Side-chain preferences of an antibody Fv modelled against RimI

The target was the ribosomal protein S18 acetylase RimI from Gammaproteobacteria.

Target sequence: MKIKTITADETLSLRSQVLRSDKPLSQCVFEGDESATTRHFGAVDETGSIAGIVSVYLNDNPLLKQTNTYQIRAMATASNYRGKGLGNALLNAAECYAKSQGAKLIWANARSTAIGFYTQSGYSLASKEFIIPDIGPHFLVTKVL

Starting Fv, numbered sequentially along each chain: VH: QVQLQESGPGLVKPSETLSLTCTVSGFSISYWFWHWVRQAPGKGLEWLGVINASGISTYNTPFTSRLTISVDTSKNQFSLKLSSVTAADTAVYYCARLKDMSLDHWGQGTLVTVSS VL: EIVLTQSPDFQSVTPKEKVTITCRASQSVSKWLHWYQQKPDQSPKLLIKHVSTLESGIPSRFSGSGSGTDFTLTINSLEAEDAATYYCQQSYSKIWTFGQGTKLEIK

Here is the predicted structure of the unmutated complex.
């Protein structure tokens, strides 16, 4: 299993199946997916199949004082690969990319069910719980790079 | 250099199953989106369905009871089966690839005639 | 289901004229509206994606515009090889649909 840069189109299968399974594919395409500053990473097995994904965007959050920050979105792993360290490997790739671009802070709107994963990876809570309509409860999490 | 090519019988008898295969070269099929579209003689394009990268298919409403789309990753192929055919199923059948939420590569098409 | 209605169904045109073809969706399809060209006995060919983005290799005389429910394909200074049938198509919903087609012929 290797972490590789992938295209935006290559993220759509897992975004659809894991994150937005009840939505049309058009709702799995995110603003900024084709931006030159955006990167997409996949955990790719020996057959070339993608078992995990993450996307990272140059995007500042008005709730945070830091500028030139990167946002993590669309973190997902295939169910048969859960608990095998893919999430941490993908997260590390996104963090390394953001750091290489000069960012001092990386952040995510993390699903409330994923808080343990992010805090174990060195992220801090930066908000109370909030609801994203049609998606569910989230926390803002941040990590100093 | 993505290429798609339809293959299968050109003549099918009424009430039987129409079966076609799309062979994909220059691109891996196993985690992508693959479509079938048909065109009856002198008529417009009709979307039949798609298979997603996890192997789940979505079919156009009129075909939900008769249509099966499947994938064979070992051969880099995906297939269409349409059961209980009638003369109304006579058409040119195209396979196509998703890119940028549109269909950027199409096969050459294969005519299937439903006749006694 | 989202119905796409094209106008006109058929148009006889003179070379070098400007041609417009419209596509109206029964509900908003956002930017997920694409145009295809099909010449006689050929497969469809993607011309324009996302309303207005020209596919690689397509001549600049083709352009697209519109938003939401109302879309237009324009051919500036028609050429003889542009005689074809043109289809709009939406990828907004789970069930994808095509317009009924617009056939252009050269006078």
């Amino acid at each position: 299993m290797k972490i590789k840069t992938i295209t935006a189109d290559e993220t759509l299968s897992l975004r659809s199946q894991v994150l937005r399974s009840d939505k049309p594919l058009s709702q799995c395409v995110f603003e900024g997916d084709e931006s030159a500053t955006t990167r997409h990473f996949g955990a790719v097995d020996e057959t070339g199949s993608i078992a995990g994904i993450v996307s990272v965007y140059l995007n500042d959050n008005p709730l945070l004082k830091q500028t030139n920050t990167y946002q993590i979105r669309a973190m997902a792993t295939a169910s048969n690969y859960r608990g095998k360290g893919l999430g941490n490997a993908l997260l590390n790739a996104a963090e390394c990319y953001a750091k290489s671009q000069g960012a001092k802070l990386i952040w995510a709107n993390a699903r409330s069910t994923a808080i343990g994963f992010y805090t174990q990876s060195g992220y801090s809570l930066a908000s109370k719980e909030f609801i994203i309509p049609d998606i569910g409860p989230h926390f803002l999490v941040t990590k100093v790079l | 250099q993505v290429q798609l090519q339809e293959s299968g019988p050109g003549l099918v008898k009424p009430s039987e199953t129409l079966s076609l295969t799309c062979t994909v070269s220059g691109f891996s099929i196993s985690y992508w989106f693959w479509h079938w579209v048909r065109q009856a003689p002198g008529k417009g394009l009709e979307w039949l369905g798609v298979i997603n990268a996890s192997g789940i298919s979505t079919y156009n409403t009129p075909f939900t009871s008769r249509l099966t789309i499947s994938v064979d990753t070992s051969k880099n192929q995906f297939s269409l089966k349409l059961s209980s055919v009638t003369a109304a199923d006579t058409a040119v059948y195209y396979c196509a690839r998703l890119k940028d939420m549109s269909l950027d590569h199409w096969g050459q098409g294969t005519l299937v005639t439903v006749s006694s | 289901e989202i119905v796409l209605t094209q106008s006109p169904d058929f148009q006889s045109v003179t070379p070098k004229e400007k041609v417009t073809i419209t596509c109206r969706a029964s509900q908003s399809v956002s930017k997920w509206l694409h145009w295809y060209q099909q010449k006689p006995d050929q497969s469809p060919k993607l011309l324009i994606k996302h309303v207005s983005t020209l596919e690689s290799g397509i001549p600049s005389r083709f352009s697209g515009s519109g938003s939401g429910t109302d879309f237009t394909l324009t051919i500036n200074s028609l050429e003889a090889e542009d005689a074809a049938t043109y289809y709009c198509q939406q990828s907004y919903s789970k069930i994808w649909t095509f317009g009924q087609g617009t056939k252009l012929e050269i006078k």

All structures and binding outcomes here are predictions, with no experimental measurement behind them.

In the first round, where VL W32N was made, predicted affinity fell far below that of the starting design, which served as the initial baseline. The tryptophan, in CDR-L1, had rested against target S26 and V29, whereas the asparagine variant could not be placed on RimI with confidence. A small polar amide was probably a poor substitute for the broad ring covering this patch.

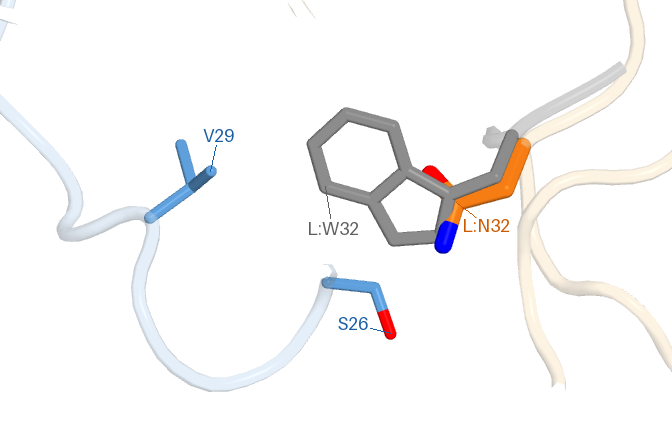
VL W32N, overlaid on the baseline pose near target S26 and V29, with the old side chain in gray, the new one in orange and target residues in blue. Here and below, any dashes link polar atoms that lie close in one sampled model; the description keeps to bonds found in a majority of the models.

Per the model, VH F33Y in the second round greatly lowered affinity for the target. This CDR-H1 phenylalanine had packed against target L12, S13 and L25, and with tyrosine no reliable binding arrangement emerged. Tyrosine adds only a hydroxyl, which suggested that the site beside the two leucines had little tolerance for extra length or polarity.

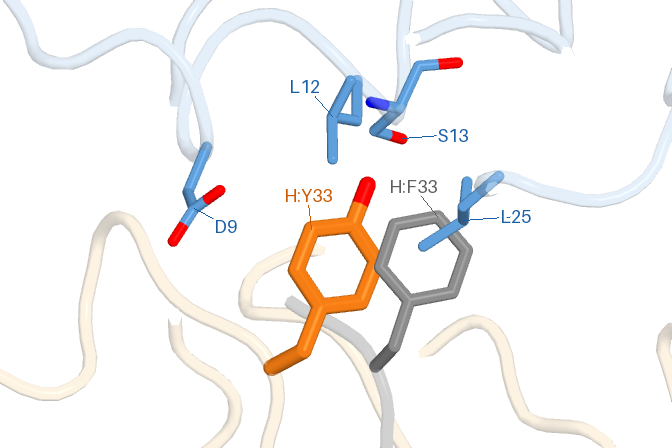
VH F33Y with target D9, L12, S13 and L25.

Following VH M101S in the third round, computed affinity decreased sharply relative to the baseline. The methionine, in CDR-H3, had lain across target L25, S26 and V29; the serine variant's position on the target was uncertain. Serine was presumably too short and polar to cover that largely hydrophobic surface.

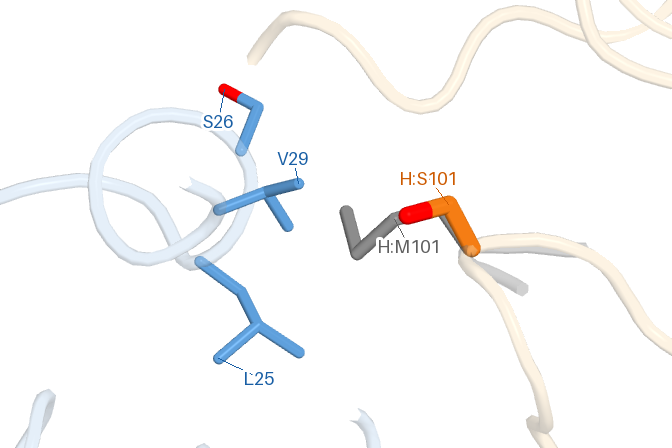
VH M101S, superimposed on the baseline pose, with target L25, S26 and V29.

The VL W32F variant of the fourth round showed essentially unchanged predicted binding. Phenylalanine kept the contact with target S26 but not the one with V29. Set beside the asparagine result, this implied that an aromatic face mattered more than the full reach of tryptophan. The starting design remained the baseline.

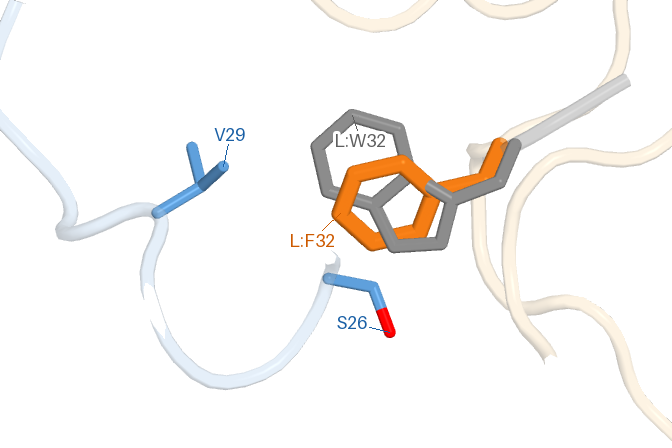
VL W32F with target S26 and V29.

Upon VH D100S in the fifth round, the complex was predicted to form more readily. The CDR-H3 aspartate had made a backbone hydrogen bond to target D9, while holding its negative charge close to both D9 and E34 of the target. Serine preserved the bond without the charge, so the gain probably came from relieving repulsion. The edit entered the baseline.

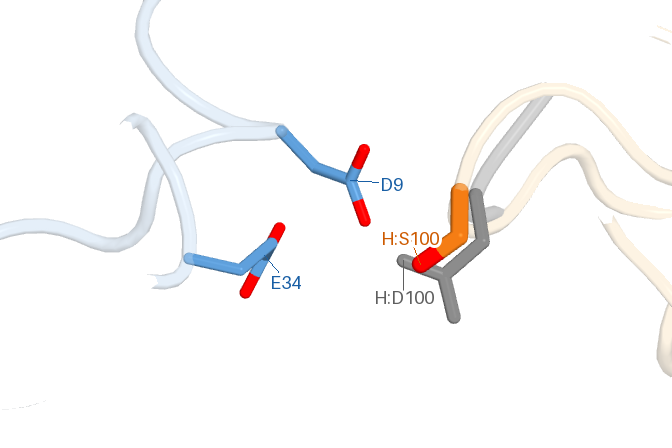
VH D100S with target D9 and E34.

Where VH Y31N was made, in the sixth round, modelled affinity climbed. In the baseline, this CDR-H1 tyrosine had packed against target G48, S49 and I50 and hydrogen-bonded to the backbone of the first two. Asparagine still touched target S49 and I50, but bonded to the backbone of G48 and I50. Its compact amide, able both to donate and to accept hydrogen bonds, seemed a better match for the main chain of this loop. The edit was carried forward.

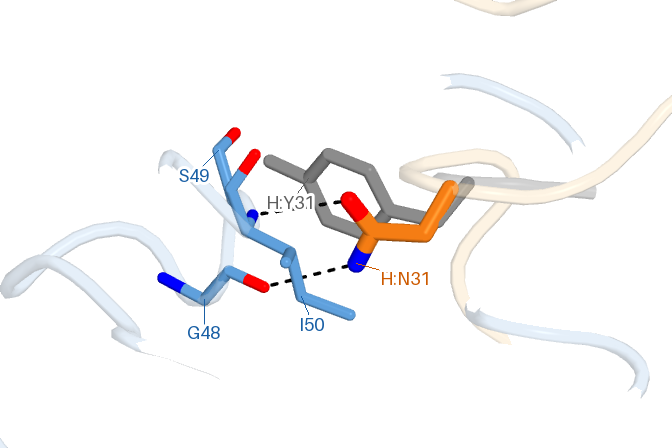
VH Y31N with target G48, S49 and I50.

According to the model, VH L98R in the seventh round lowered affinity severely. The CDR-H3 leucine had only grazed target D9, L12 and L25. Arginine formed a salt bridge with target D9 and leaned on L25, while VH S54 gained a hydrogen bond to target Q17. These added contacts did not explain the loss, although burying a bulky charged group beside leucines may have been costly. Leucine was retained.

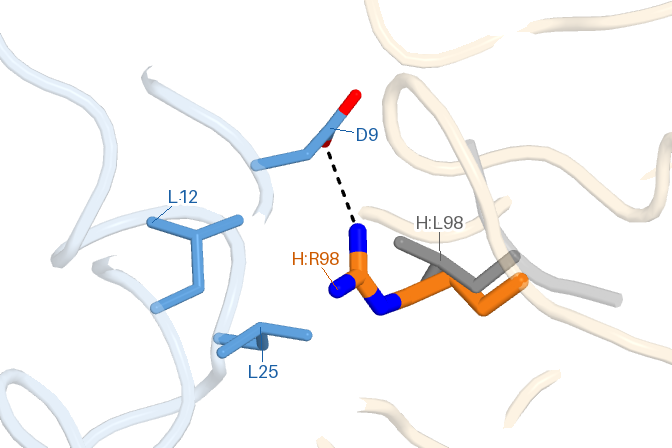
VH L98R with target D9, L12 and L25.

After VH K99R in the eighth round, expected affinity was maintained at about the baseline level. Lysine and arginine at this CDR-H3 position each made only marginal contact with target D9. Exchanging one long cation for another apparently offered RimI nothing new, and the edit was not kept.

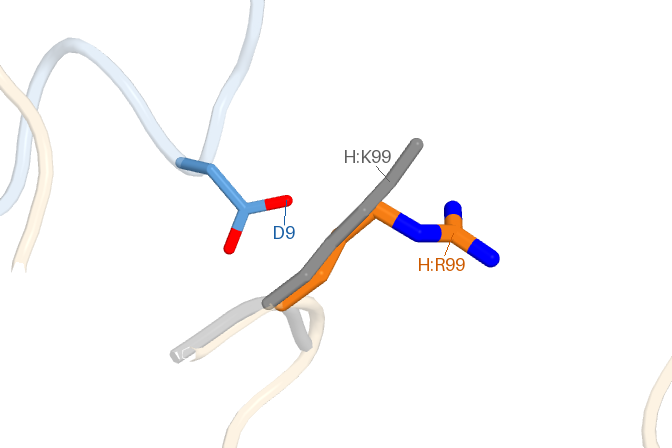
VH K99R with target D9.

The ninth round's VH N31M variant showed poorer predicted binding. Methionine lay against target S49 and I50 as asparagine had, but lost the hydrogen bonds to the backbone of target G48 and I50. Packing alone seemed insufficient at this loop, and asparagine stayed.

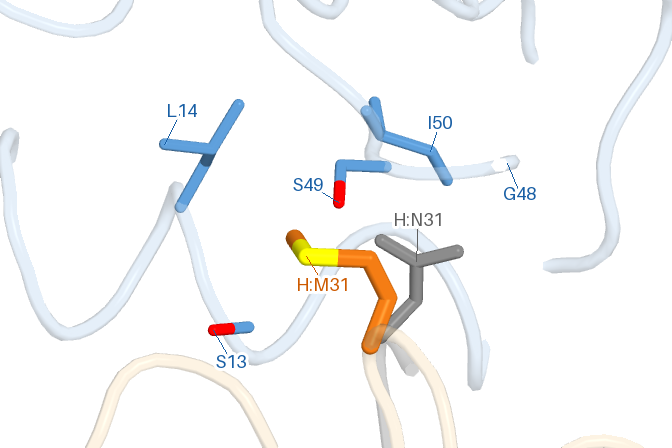
VH N31M with target S13, L14, G48, S49 and I50.

Upon VL Y92D in the tenth round, the modelled complex formed about as readily as before. This CDR-L3 position kept its backbone hydrogen bond to target S26, the aspartate added another bond to the same residue, and VL K94 gained contact with target D22. The cost of stripping water from a carboxylate may have offset these additions. The baseline did not change.

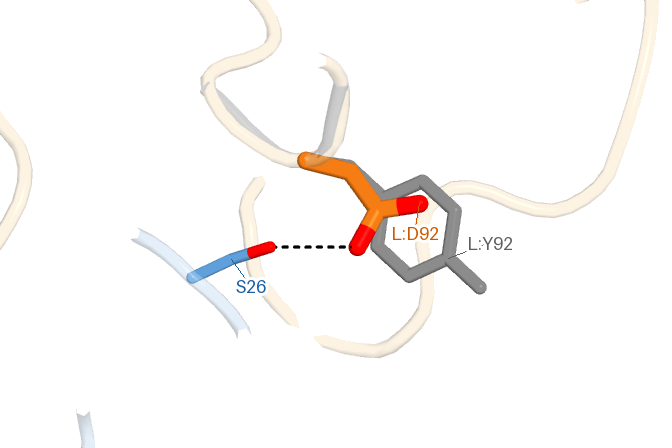
VL Y92D with target S26.

Where VH M101L was made, in the eleventh round, predicted affinity was largely preserved. Leucine covered target L25, S26 and V29 just as methionine had. Together with the serine result, this suggested that the position needed hydrophobic bulk more than methionine specifically. With no clear gain, methionine was left in place.

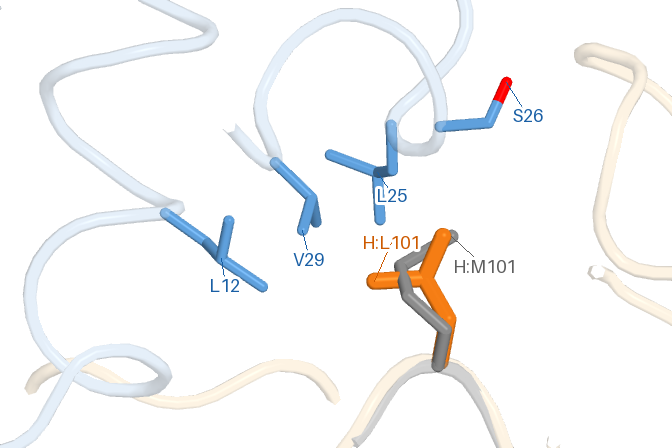
VH M101L with target L12, L25, S26 and V29.

Per the model, VH S30L in the twelfth round boosted affinity for the target. The CDR-H1 serine had scarcely reached target S49, whereas leucine settled against target G48. Glycine leaves its backbone accessible, and a longer nonpolar side chain could plausibly cover it. VH N31 also gained contact with target E10, and VH I56 with target S13, so some of the benefit may have come from a closer fit nearby. This variant became the baseline.

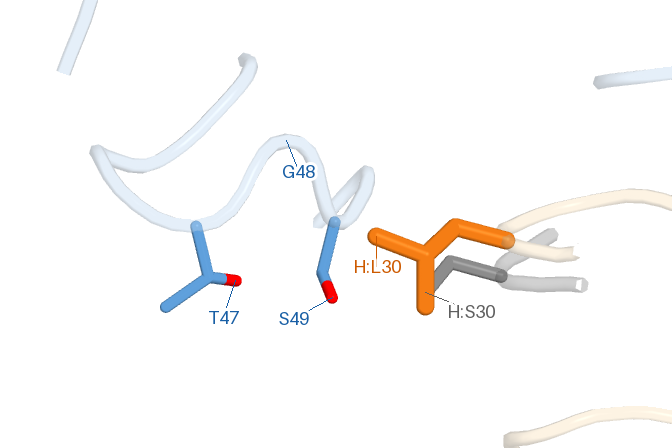
VH S30L with target T47, G48 and S49.

Following VH F33K in the thirteenth round, computed affinity decreased steeply. Lysine still reached target L12 and L25, but neither it nor VH I56 packed against target S13 any longer. As with tyrosine, a polar group seemed poorly tolerated beside the leucines, and lysine also lacked the flat ring. Phenylalanine was retained.

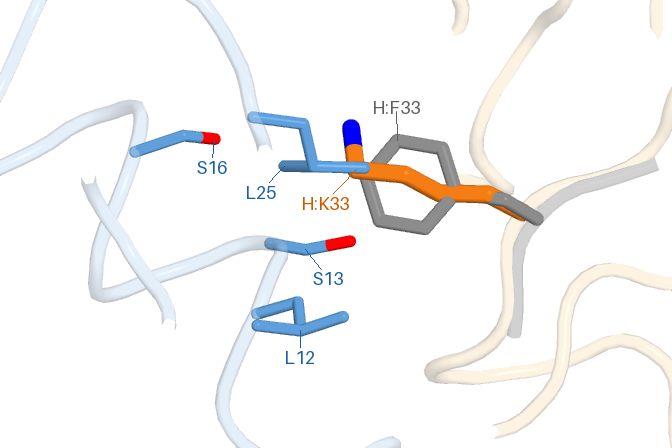
VH F33K with target L12, S13, S16 and L25.

The VH N31R variant of the fourteenth round showed poorer modelled binding. Arginine packed against target E10, V44 and I50, formed a salt bridge with E10 and kept the bond to the G48 backbone. However, it gave up asparagine's contact with target S49 and its bond to the I50 backbone, and VH I56 lost contact with target S13. The salt bridge apparently could not compensate, and the edit was dropped.

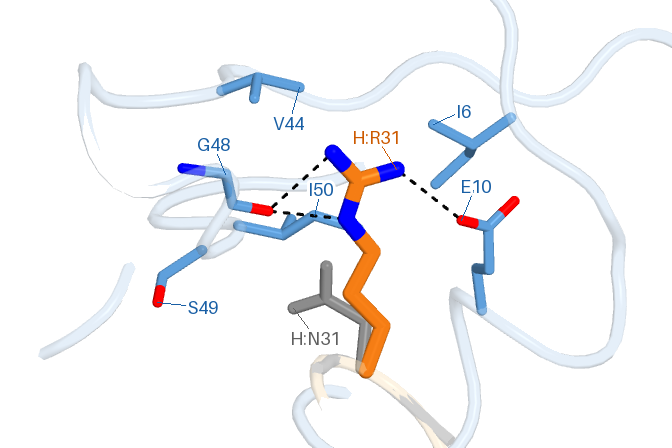
VH N31R with target I6, E10, V44, G48, S49 and I50.

Upon VH N31L in the fifteenth round, the complex was predicted to form far less readily. Leucine maintained packing against target E10, S49 and I50, but both hydrogen bonds to the loop backbone disappeared, as did the contact between VH I56 and target S13. Of the residues tried here, only asparagine bonded to the backbone of both target G48 and I50, which probably accounted for its advantage.

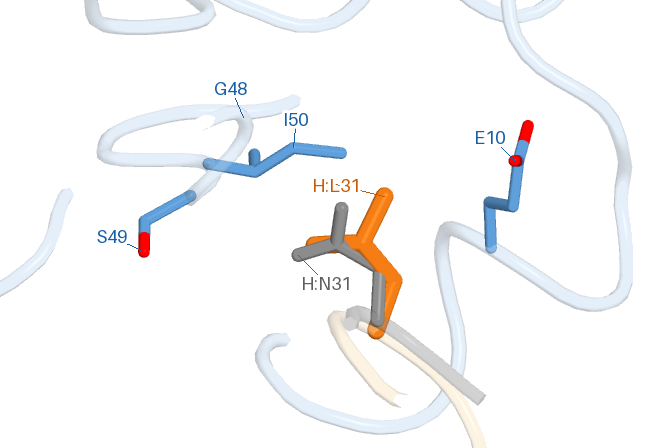
VH N31L with target E10, G48, S49 and I50.

The best design overall was therefore that of the twelfth round, combining VH S30L, Y31N and D100S with an unchanged VL. It ranked far above the starting design, and its interface was predicted with confidence.

Final Fv: VH: QVQLQESGPGLVKPSETLSLTCTVSGFSILNWFWHWVRQAPGKGLEWLGVINASGISTYNTPFTSRLTISVDTSKNQFSLKLSSVTAADTAVYYCARLKSMSLDHWGQGTLVTVSS VL: EIVLTQSPDFQSVTPKEKVTITCRASQSVSKWLHWYQQKPDQSPKLLIKHVSTLESGIPSRFSGSGSGTDFTLTINSLEAEDAATYYCQQSYSKIWTFGQGTKLEIK

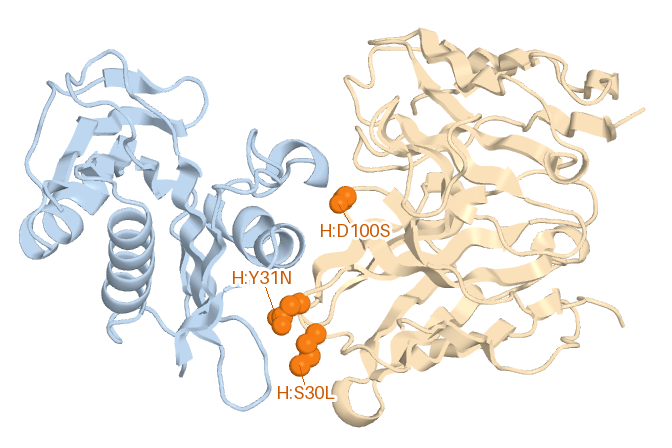
The whole final complex, with RimI in pale blue, the Fv in pale orange and the side chains introduced by VH S30L, Y31N and D100S as orange spheres.

Taken together, the predictions favored an interface carried by three hydrophobic side chains: phenylalanine at VH 33 against target L12, S13 and L25; methionine or leucine at VH 101 across target L25, S26 and V29; and tryptophan or phenylalanine at VL 32 over target S26. At the target's G48 to I50 loop, they favored leucine at VH 30 for packing and asparagine at VH 31 for hydrogen bonds to the backbone. Near the acidic target residues D9 and E34, neutral serine was preferred to aspartate at VH 100, while VH 99 and VL 92 each tolerated the one substitution tried.

The predictions disfavored small polar residues at VH 101 and VL 32, a hydroxyl or charge at VH 33, arginine at VH 98, and larger replacements for asparagine at VH 31. Both variants that gained a salt bridge lost predicted affinity, so matching the target's nonpolar patches and exposed backbone appeared to count for more than pairing its charges.